# A helical minibinder against a Methanoplanus response regulator receiver protein

The starting design was a 73-residue minibinder directed at a response regulator receiver protein from Methanoplanus.

Target sequence: MLLIYGCAGIVDMVCSEMLSNKKILIAEDEAIVAMGIQDTLKSFGYGISGIVQSGEEVFRHLAKEKPDLLIMDINLKGDLNGIETAEKIKSEFDIPVIFLTAYSKDEIFRKFAKNEPFRYLNKPCRPSDLFNEVESAIADSG

Starting binder sequence: PPEDTILIIFIILDIKYIIRNTPYYIKLIKEYKKSKSSKERMRLRQKQKETLRFILELIIEVIIDIQILIENQ

Computed backbone of the complex, before any changes:
Amino acid sequence: MLLIYGCAGIVDMVCSEMLSNKKILIAEDEAIVAMGIQDTLKSFGYGISGIVQSGEEVFRHLAKEKPDLLIMDINLKGDLNGIETAEKIKSEFDIPVIFLTAYSKDEIFRKFAKNEPFRYLNKPCRPSDLFNEVESAIADSG
Amino acid sequence: PPEDTILIIFIILDIKYIIRNTPYYIKLIKEYKKSKSSKERMRLRQKQKETLRFILELIIEVIIDIQILIENQ
């Protein structure tokens, strides 16, 4: 019994080191969306730096731990919106950002993309779309 | 093959999303019935439609992905 648990612990440690050391911060106030993102990322070996619900909480988290990627709702509750939060992060840190949005591609282009090239995912998003965008964002930053 | 492994993971995730989103959809229906504000009712109706469409899309993807697995054998 003790030996079996020890072997399982060693396997988990080796698997974690072989899969990914990248950690992702999720900024989303809708629990169902955030849990889906967490499930997908964990299934592919990514770590979760945290789950936060406002732009202010993002900055409090960054004071404790710097993630390798931020996935952020474009319409976070609080005093800062997602665009303002991303611009501040860009100026103070070097962290890639993926926005979650319910906006159409045309609305995103009109409102946001002309001034800053940001990455976007529709919400709710399929596991495959999430994984592909995250892989792309991390590959570009390394 | 590695492609089949990734496809199986996505099928499992899609099913997990369906299982989690189904009671959420039921919750949205219950909240709509209790709501008295016109603005809140419109918001809830939009979330109901988006959530139902998402669930149905995932079910279809699971079927397609299973079909692909069968054809890969």

The binder met the target with two helices. On the first, Ile9, Phe10, Leu13 and Tyr17 covered a target surface that included Gly36, Thr40, Phe44 and Pro127, while Lys16 and Arg20 formed salt bridges with target Asp39. On the second, Phe54 lay against the target loop from Pro124 to Arg126, and Lys47 and Glu61 paired with target Glu30 and Arg126, respectively.

All complexes were computer models, so structures and binding outcomes alike were predicted rather than measured. Each variant was made from, and compared with, the best design so far, called the reference.

## 1. Position 22

Thr22→Val was predicted to be harmless, with no clear gain. Neither side chain on this first-helix site made lasting contact with the target, which probably explained the indifference. The starting design remained the reference.

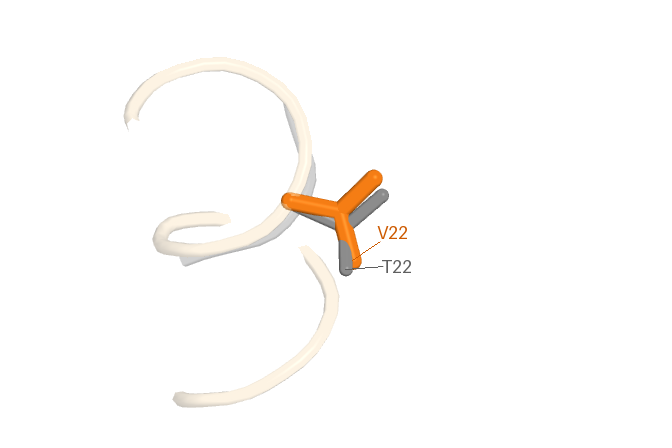
Thr22→Val, with no target residue near enough to draw; close-ups show old side chains in gray, new ones in orange and target residues in blue. Dashes in these pictures mark polar contacts in a single prediction; a bond that most other predictions lack is treated as absent in the text.

## 2. Positions 5, 14 and 50

Thr5→Ala/Asp14→Asn/Glu50→Lys gave a better predicted binder, which became the reference. Position 5 stayed clear of the target, and Asn14, like the aspartate, only grazed target Pro127. On the second helix, Lys50 gained faint contact with target Ala102, Lys123 and Pro124. The binder became less negative, but these marginal contacts singled out no mutation as the cause.

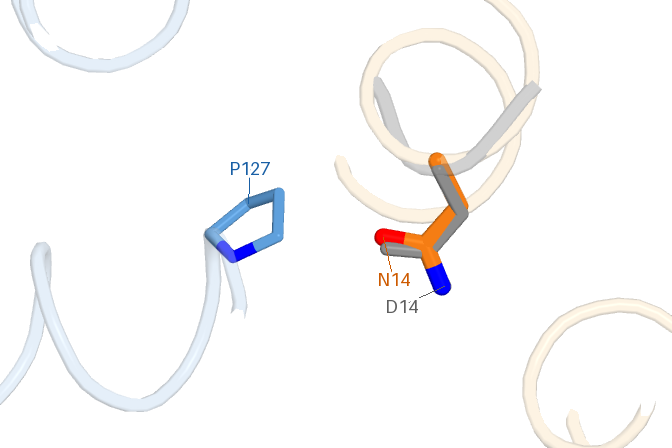
Asp14→Asn beside target Pro127.

## 3. Position 10

Phe10→Tyr made predicted binding much weaker. The phenylalanine had rested against target Phe44, Pro127, Ser128 and Phe131, whereas the variant could not be placed reliably. The added hydroxyl may have been too bulky or too polar for this largely nonpolar site.

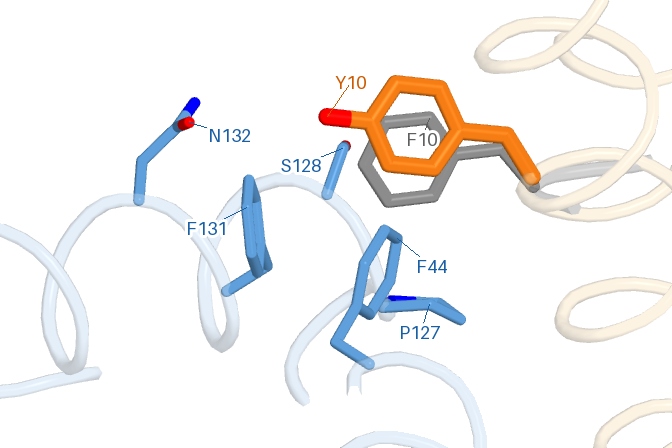
Phe10→Tyr, overlaid on the reference pose, among target Phe44, Pro127, Ser128 and Phe131.

## 4. Positions 13, 17 and 47

Leu13→Phe/Tyr17→His/Lys47→Tyr was predicted to impair binding severely, and no dependable pose emerged. Leu13 had nestled among target Asp39, Thr40, Ser43 and Pro127. Tyr17 had hydrogen-bonded to target Thr40 and the Gly36 backbone, and Lys47 had paired with target Glu30. Added bulk, shorter reach and lost charge were all plausible causes.

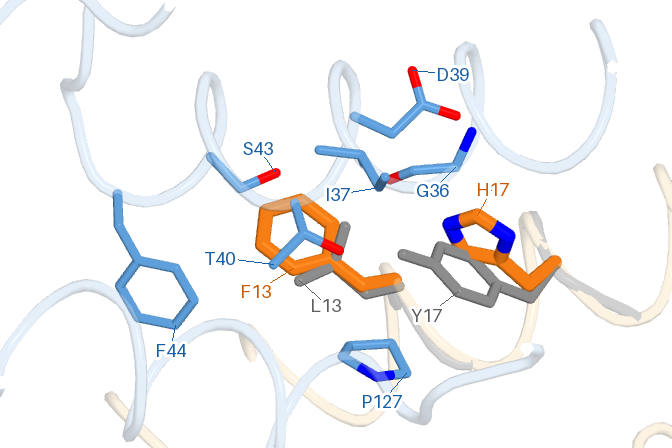
Leu13→Phe and Tyr17→His, overlaid on the reference pose, near target Gly36, Thr40, Phe44 and Pro127.

## 5. Positions 13, 21 and 61

Leu13→Met/Asn21→Gln/Glu61→Arg was a far poorer predicted binder. Its placement was uncertain, whereas in the reference Asn21 had touched target Ile32 and Glu61 had hydrogen-bonded to target Ser128. Arginine at 61 might have been repelled by target Arg126, though the loss of branched Leu13 could equally have mattered.

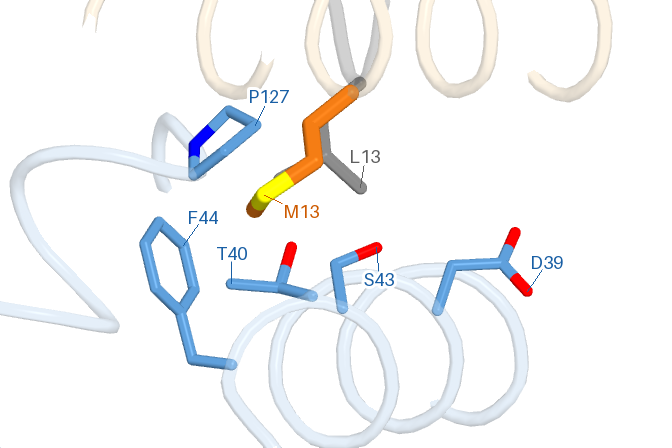
Leu13→Met, overlaid on the reference pose, with target Asp39, Thr40, Ser43, Phe44 and Pro127.

## 6. Positions 10, 20 and 50

With Phe10→Trp/Arg20→Leu/Lys50→Phe, predicted binding was much weaker, and the model settled on no trustworthy arrangement. Tryptophan may have crowded the site beside target Phe44. Leucine also could not reproduce the salt bridge of Arg20 to target Asp39, and the faint loop contacts of Lys50 were disturbed at the same time.

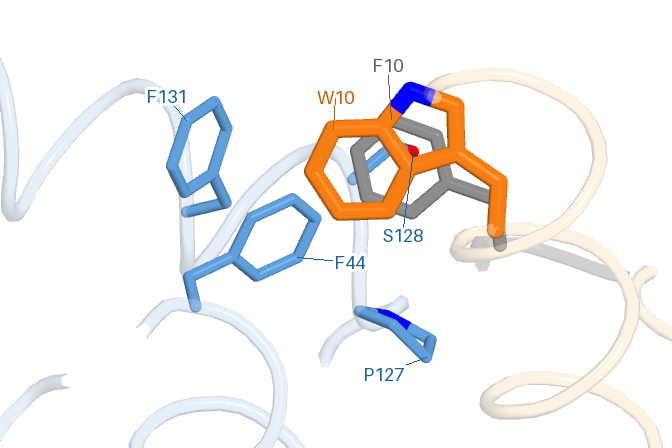
Phe10→Trp, overlaid on the reference pose, with target Phe44, Pro127, Ser128 and Phe131.

## 7. Position 10

Phe10→Leu was predicted to improve binding and was carried forward. Leucine kept target Phe44, Pro127 and Ser128 but no longer reached Phe131. Meanwhile, binder Ala5 gained contact with target Val14, and binder Leu13 with target Phe44. A smaller nonpolar side chain apparently let the first helix seat better.

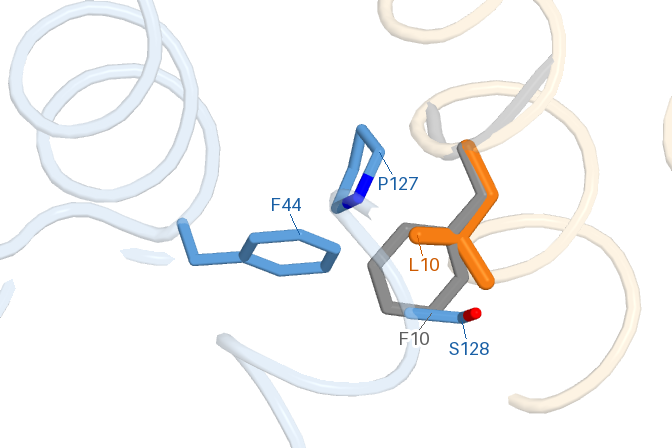
Phe10→Leu, with the old binder overlaid on the new pose, beside target Phe44, Pro127 and Ser128.

## 8. Positions 6, 9 and 13

Ile6→Val/Ile9→Met/Leu13→Thr was predicted to be harmful. Position 6 remained peripheral, and Met9 kept target Phe44 while exchanging Val14 for Met18 and Ser43. Thr13 hydrogen-bonded to target Ser43 but gave up Asp39 and Phe44, and binder Lys16 lost its salt bridge. The new hydrogen bond may not have repaid the thinner packing, although no mutation was isolated.

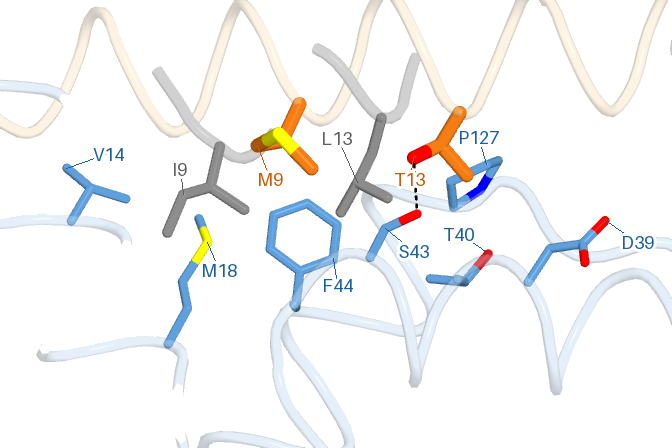
Leu13→Thr and Ile9→Met near target Met18, Thr40, Ser43, Phe44 and Pro127.

## 9. Position 58

Leu58→Asn produced a poorer predicted binder. This second-helix leucine had leaned on target Arg126, while asparagine merely brushed Pro127. An arginine offers a hydrocarbon stem as well as a charge, and the polar amide probably covered it less well.

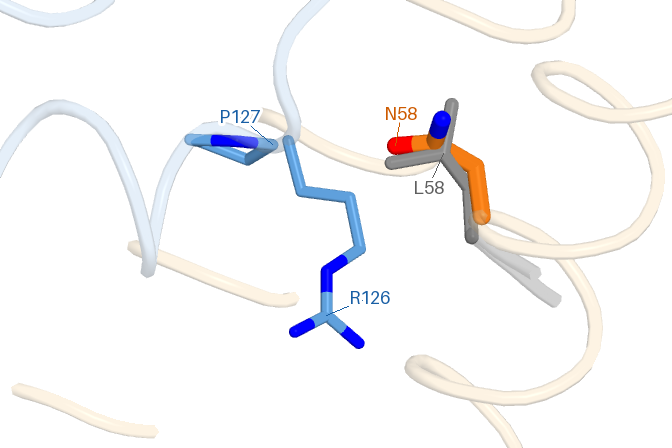
Leu58→Asn beside target Arg126 and Pro127.

## 10. Position 17

Tyr17→Leu was predicted to be very harmful and left the binder without a credible pose. Tyrosine had lain against target Gly36 and Pro127 while hydrogen-bonding to the Gly36 backbone and Thr40. Leucine had neither the flat ring nor the hydroxyl, and both plausibly contributed.

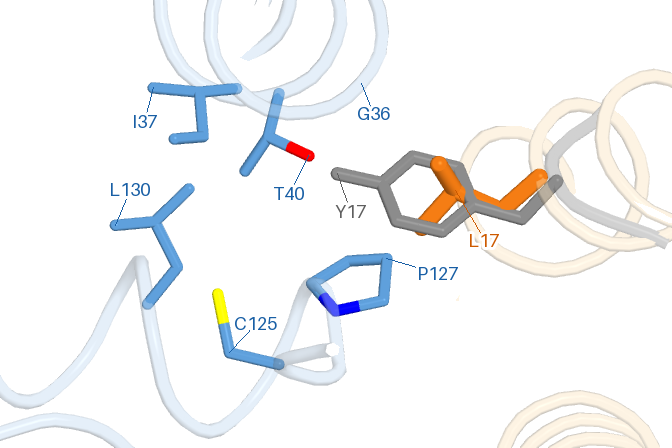
Tyr17→Leu, overlaid on the reference pose, near target Gly36, Thr40 and Pro127.

## 11. Positions 9, 16 and 21

Predicted binding was weaker with Ile9→Leu/Lys16→Glu/Asn21→Glu. The binder adopted a different pose, in which none of these residues held the target. Previously they had touched, respectively, target Val14 and Phe44, Asp39 and, lightly, Ile32. Added negative charge near Asp39 was one possible cause.

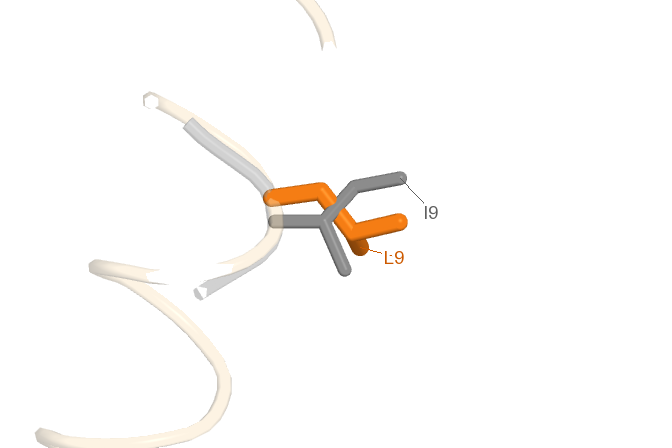
Ile9→Leu, with the old binder overlaid on the new pose and no target residue within drawing range.

## 12. Position 10

Leu10→Arg was predicted to impair binding. Arginine lost target Phe44 and Pro127 and only skimmed Ser128, although binder Lys50 gained a hydrogen bond to the target Ala102 backbone. The flexible, charged side chain seemed to avoid the nonpolar site, leaving it unfilled.

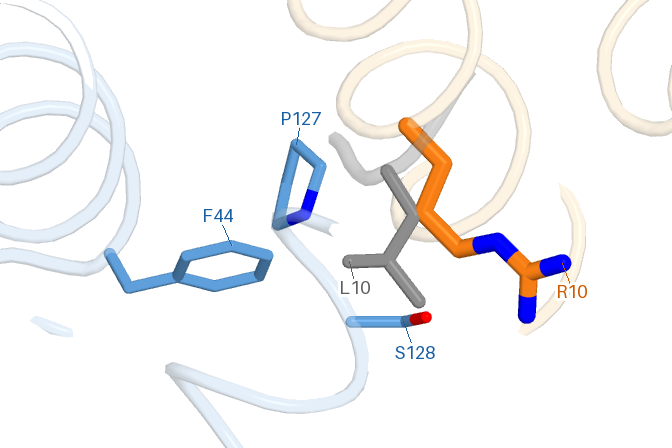
Leu10→Arg with target Phe44, Pro127 and Ser128.

## 13. Positions 13, 17 and 58

Leu13→Tyr/Tyr17→Met/Leu58→Met yielded a much poorer predicted binder, whose position was unresolved. It put a ring where leucine had fitted between target Thr40, Phe44 and Pro127, removed the hydrogen-bonding hydroxyl at 17, and altered the side chain against target Arg126. Their effects could not be separated.

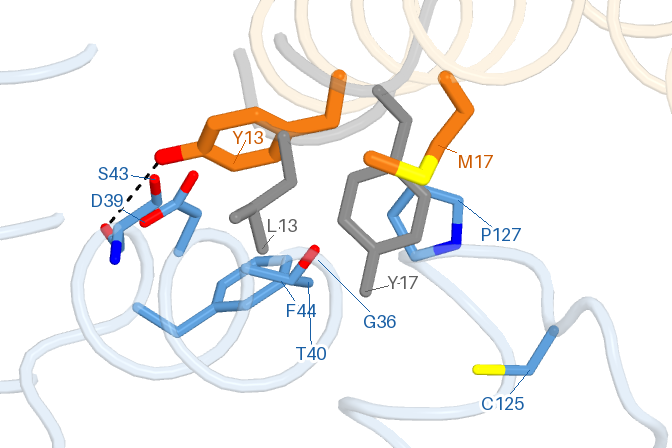
Leu13→Tyr and Tyr17→Met near target Gly36, Thr40, Phe44 and Pro127.

## 14. Position 13

Leu13→Trp was predicted to weaken binding greatly, with no convincing complex. Leucine had been enclosed by target Asp39, Thr40, Ser43, Phe44 and Pro127, probably leaving too little room for an indole. Together with the earlier variants, this suggested a site closely matched to leucine's size and shape.

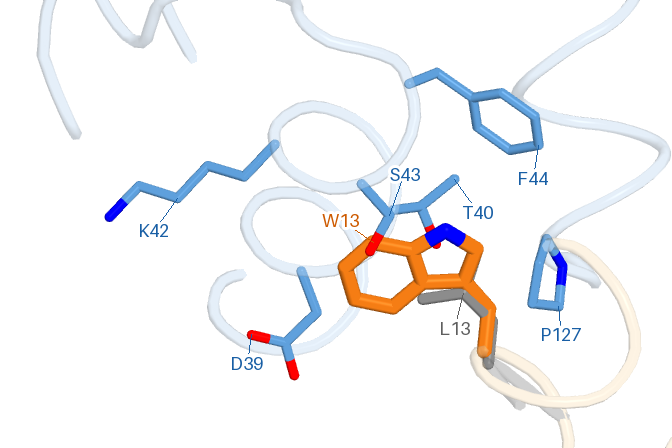
Leu13→Trp, overlaid on the reference pose, among target Asp39, Thr40, Ser43, Phe44 and Pro127.

## 15. Positions 5, 14 and 16

Ala5→Phe/Asn14→Asp/Lys16→His was predicted to be strongly harmful. The pose changed, and these positions lost their respective contacts with target Val14, Pro127 and Asp39. Bulk at 5 or the shift toward negative charge may have been responsible.

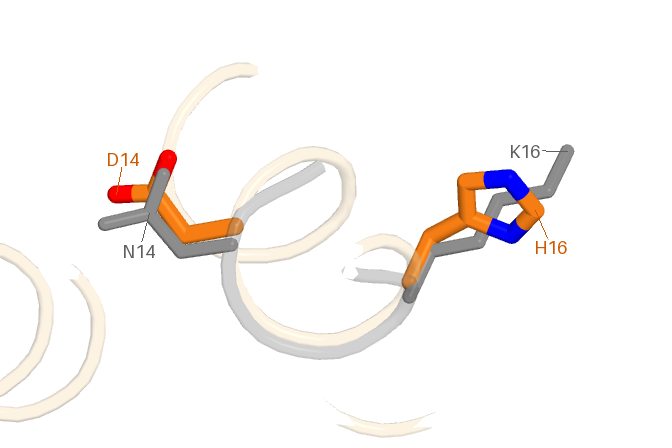
Lys16→His and Asn14→Asp, with the old binder overlaid on the new pose and no target residue near enough to draw.

## 16. Position 58

For Leu58→Ala, predicted binding was far weaker, and no reliable pose was found. A methyl group was presumably too short to cover target Arg126 as leucine had. Asparagine, closer to leucine in size, had cost less, suggesting that bulk mattered as well as nonpolar character.

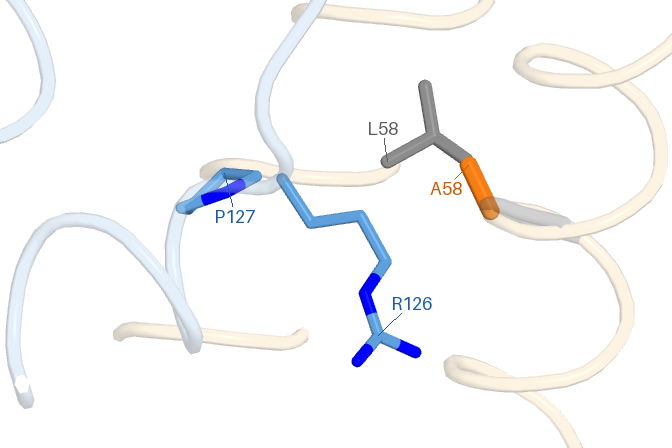
Leu58→Ala, overlaid on the reference pose, beside target Arg126 and Pro127.

## 17. Position 9

Ile9→Lys was predicted to be helpful, and the variant became the reference. Lysine retained the packing on target Phe44 and added a hydrogen bond to the target Ser43 backbone, a dual role suited to its hydrocarbon stem and amino tip. This apparently outweighed the loss of target Val14 from binder positions 5 and 9, and of the salt bridge from binder Lys16 to target Asp39.

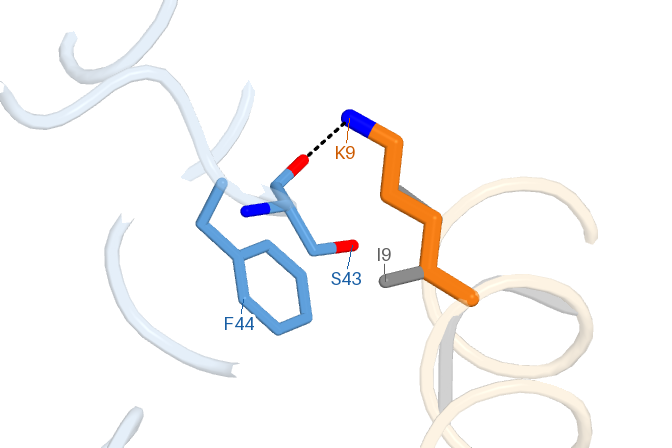
Ile9→Lys, with the old binder overlaid on the new pose, beside target Ser43 and Phe44.

## 18. Positions 2, 20 and 24

Pro2→Ile/Arg20→Glu/Tyr24→Lys was a far poorer predicted binder. Ile2 reached target Val14, but Glu20 lost target Ile32, Met35 and Asp39, and Lys24 lost Ile32. Binder Leu13, Tyr17 and Asn21 also shed contacts. Repulsion between Glu20 and Asp39 may have loosened this stretch, even though binder Lys16 regained Asp39 and Lys50 bonded to the target Lys123 backbone.

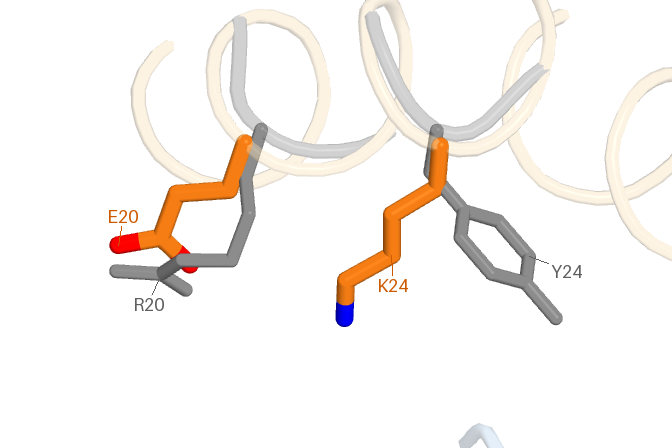
Arg20→Glu and Tyr24→Lys, with the old binder overlaid on the new pose and no target residue within drawing range.

## 19. Position 17

Tyr17→Ile weakened predicted binding and was not kept. Isoleucine still touched target Pro127 but lost the Gly36 packing and the hydrogen bonds. Binder Leu13 slipped from target Phe44, while binder Lys16 recovered its salt bridge. Again, an aliphatic side chain seemed unable to replace tyrosine, though the contacts did not explain why leucine had cost more in an earlier reference.

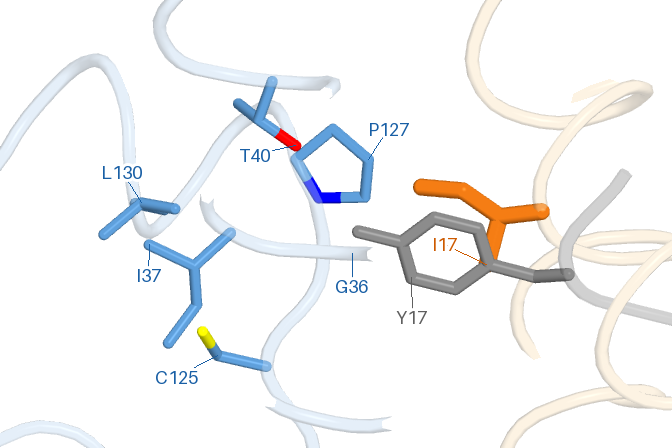
Tyr17→Ile near target Gly36, Thr40 and Pro127.

## The best design and what the target favored

The best design was variant 17, a far better predicted binder than the start, with a confidently modelled interface. It carried Thr5→Ala/Ile9→Lys/Phe10→Leu/Asp14→Asn/Glu50→Lys.

Final binder sequence: PPEDAILIKLIILNIKYIIRNTPYYIKLIKEYKKSKSSKERMRLRQKQKKTLRFILELIIEVIIDIQILIENQ

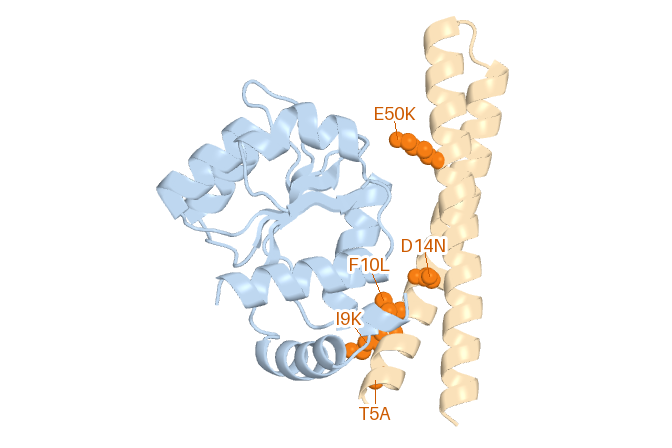
The final complex, with the target in pale blue, the binder in pale orange and side chains that differ from the start as orange spheres.

The predictions favored leucines at binder positions 10 and 13, compact and nonpolar against target Phe44 and Pro127, and tyrosine at 17, combining a ring with hydrogen bonds to target Gly36 and Thr40. They also favored lysine at 9, reaching the target Ser43 backbone, and leucine at 58, covering target Arg126. Binder Arg20, Lys47 and Glu61 supplied complementary charges, and Tyr24 and Phe54 added packing, though none of these was tested alone.

The predictions disfavored enlarged rings or arginine at 10, bulky aromatics at 13, aliphatic replacements at 17, and small or polar residues at 58. On less direct evidence, they also argued against acidic side chains facing target Asp39.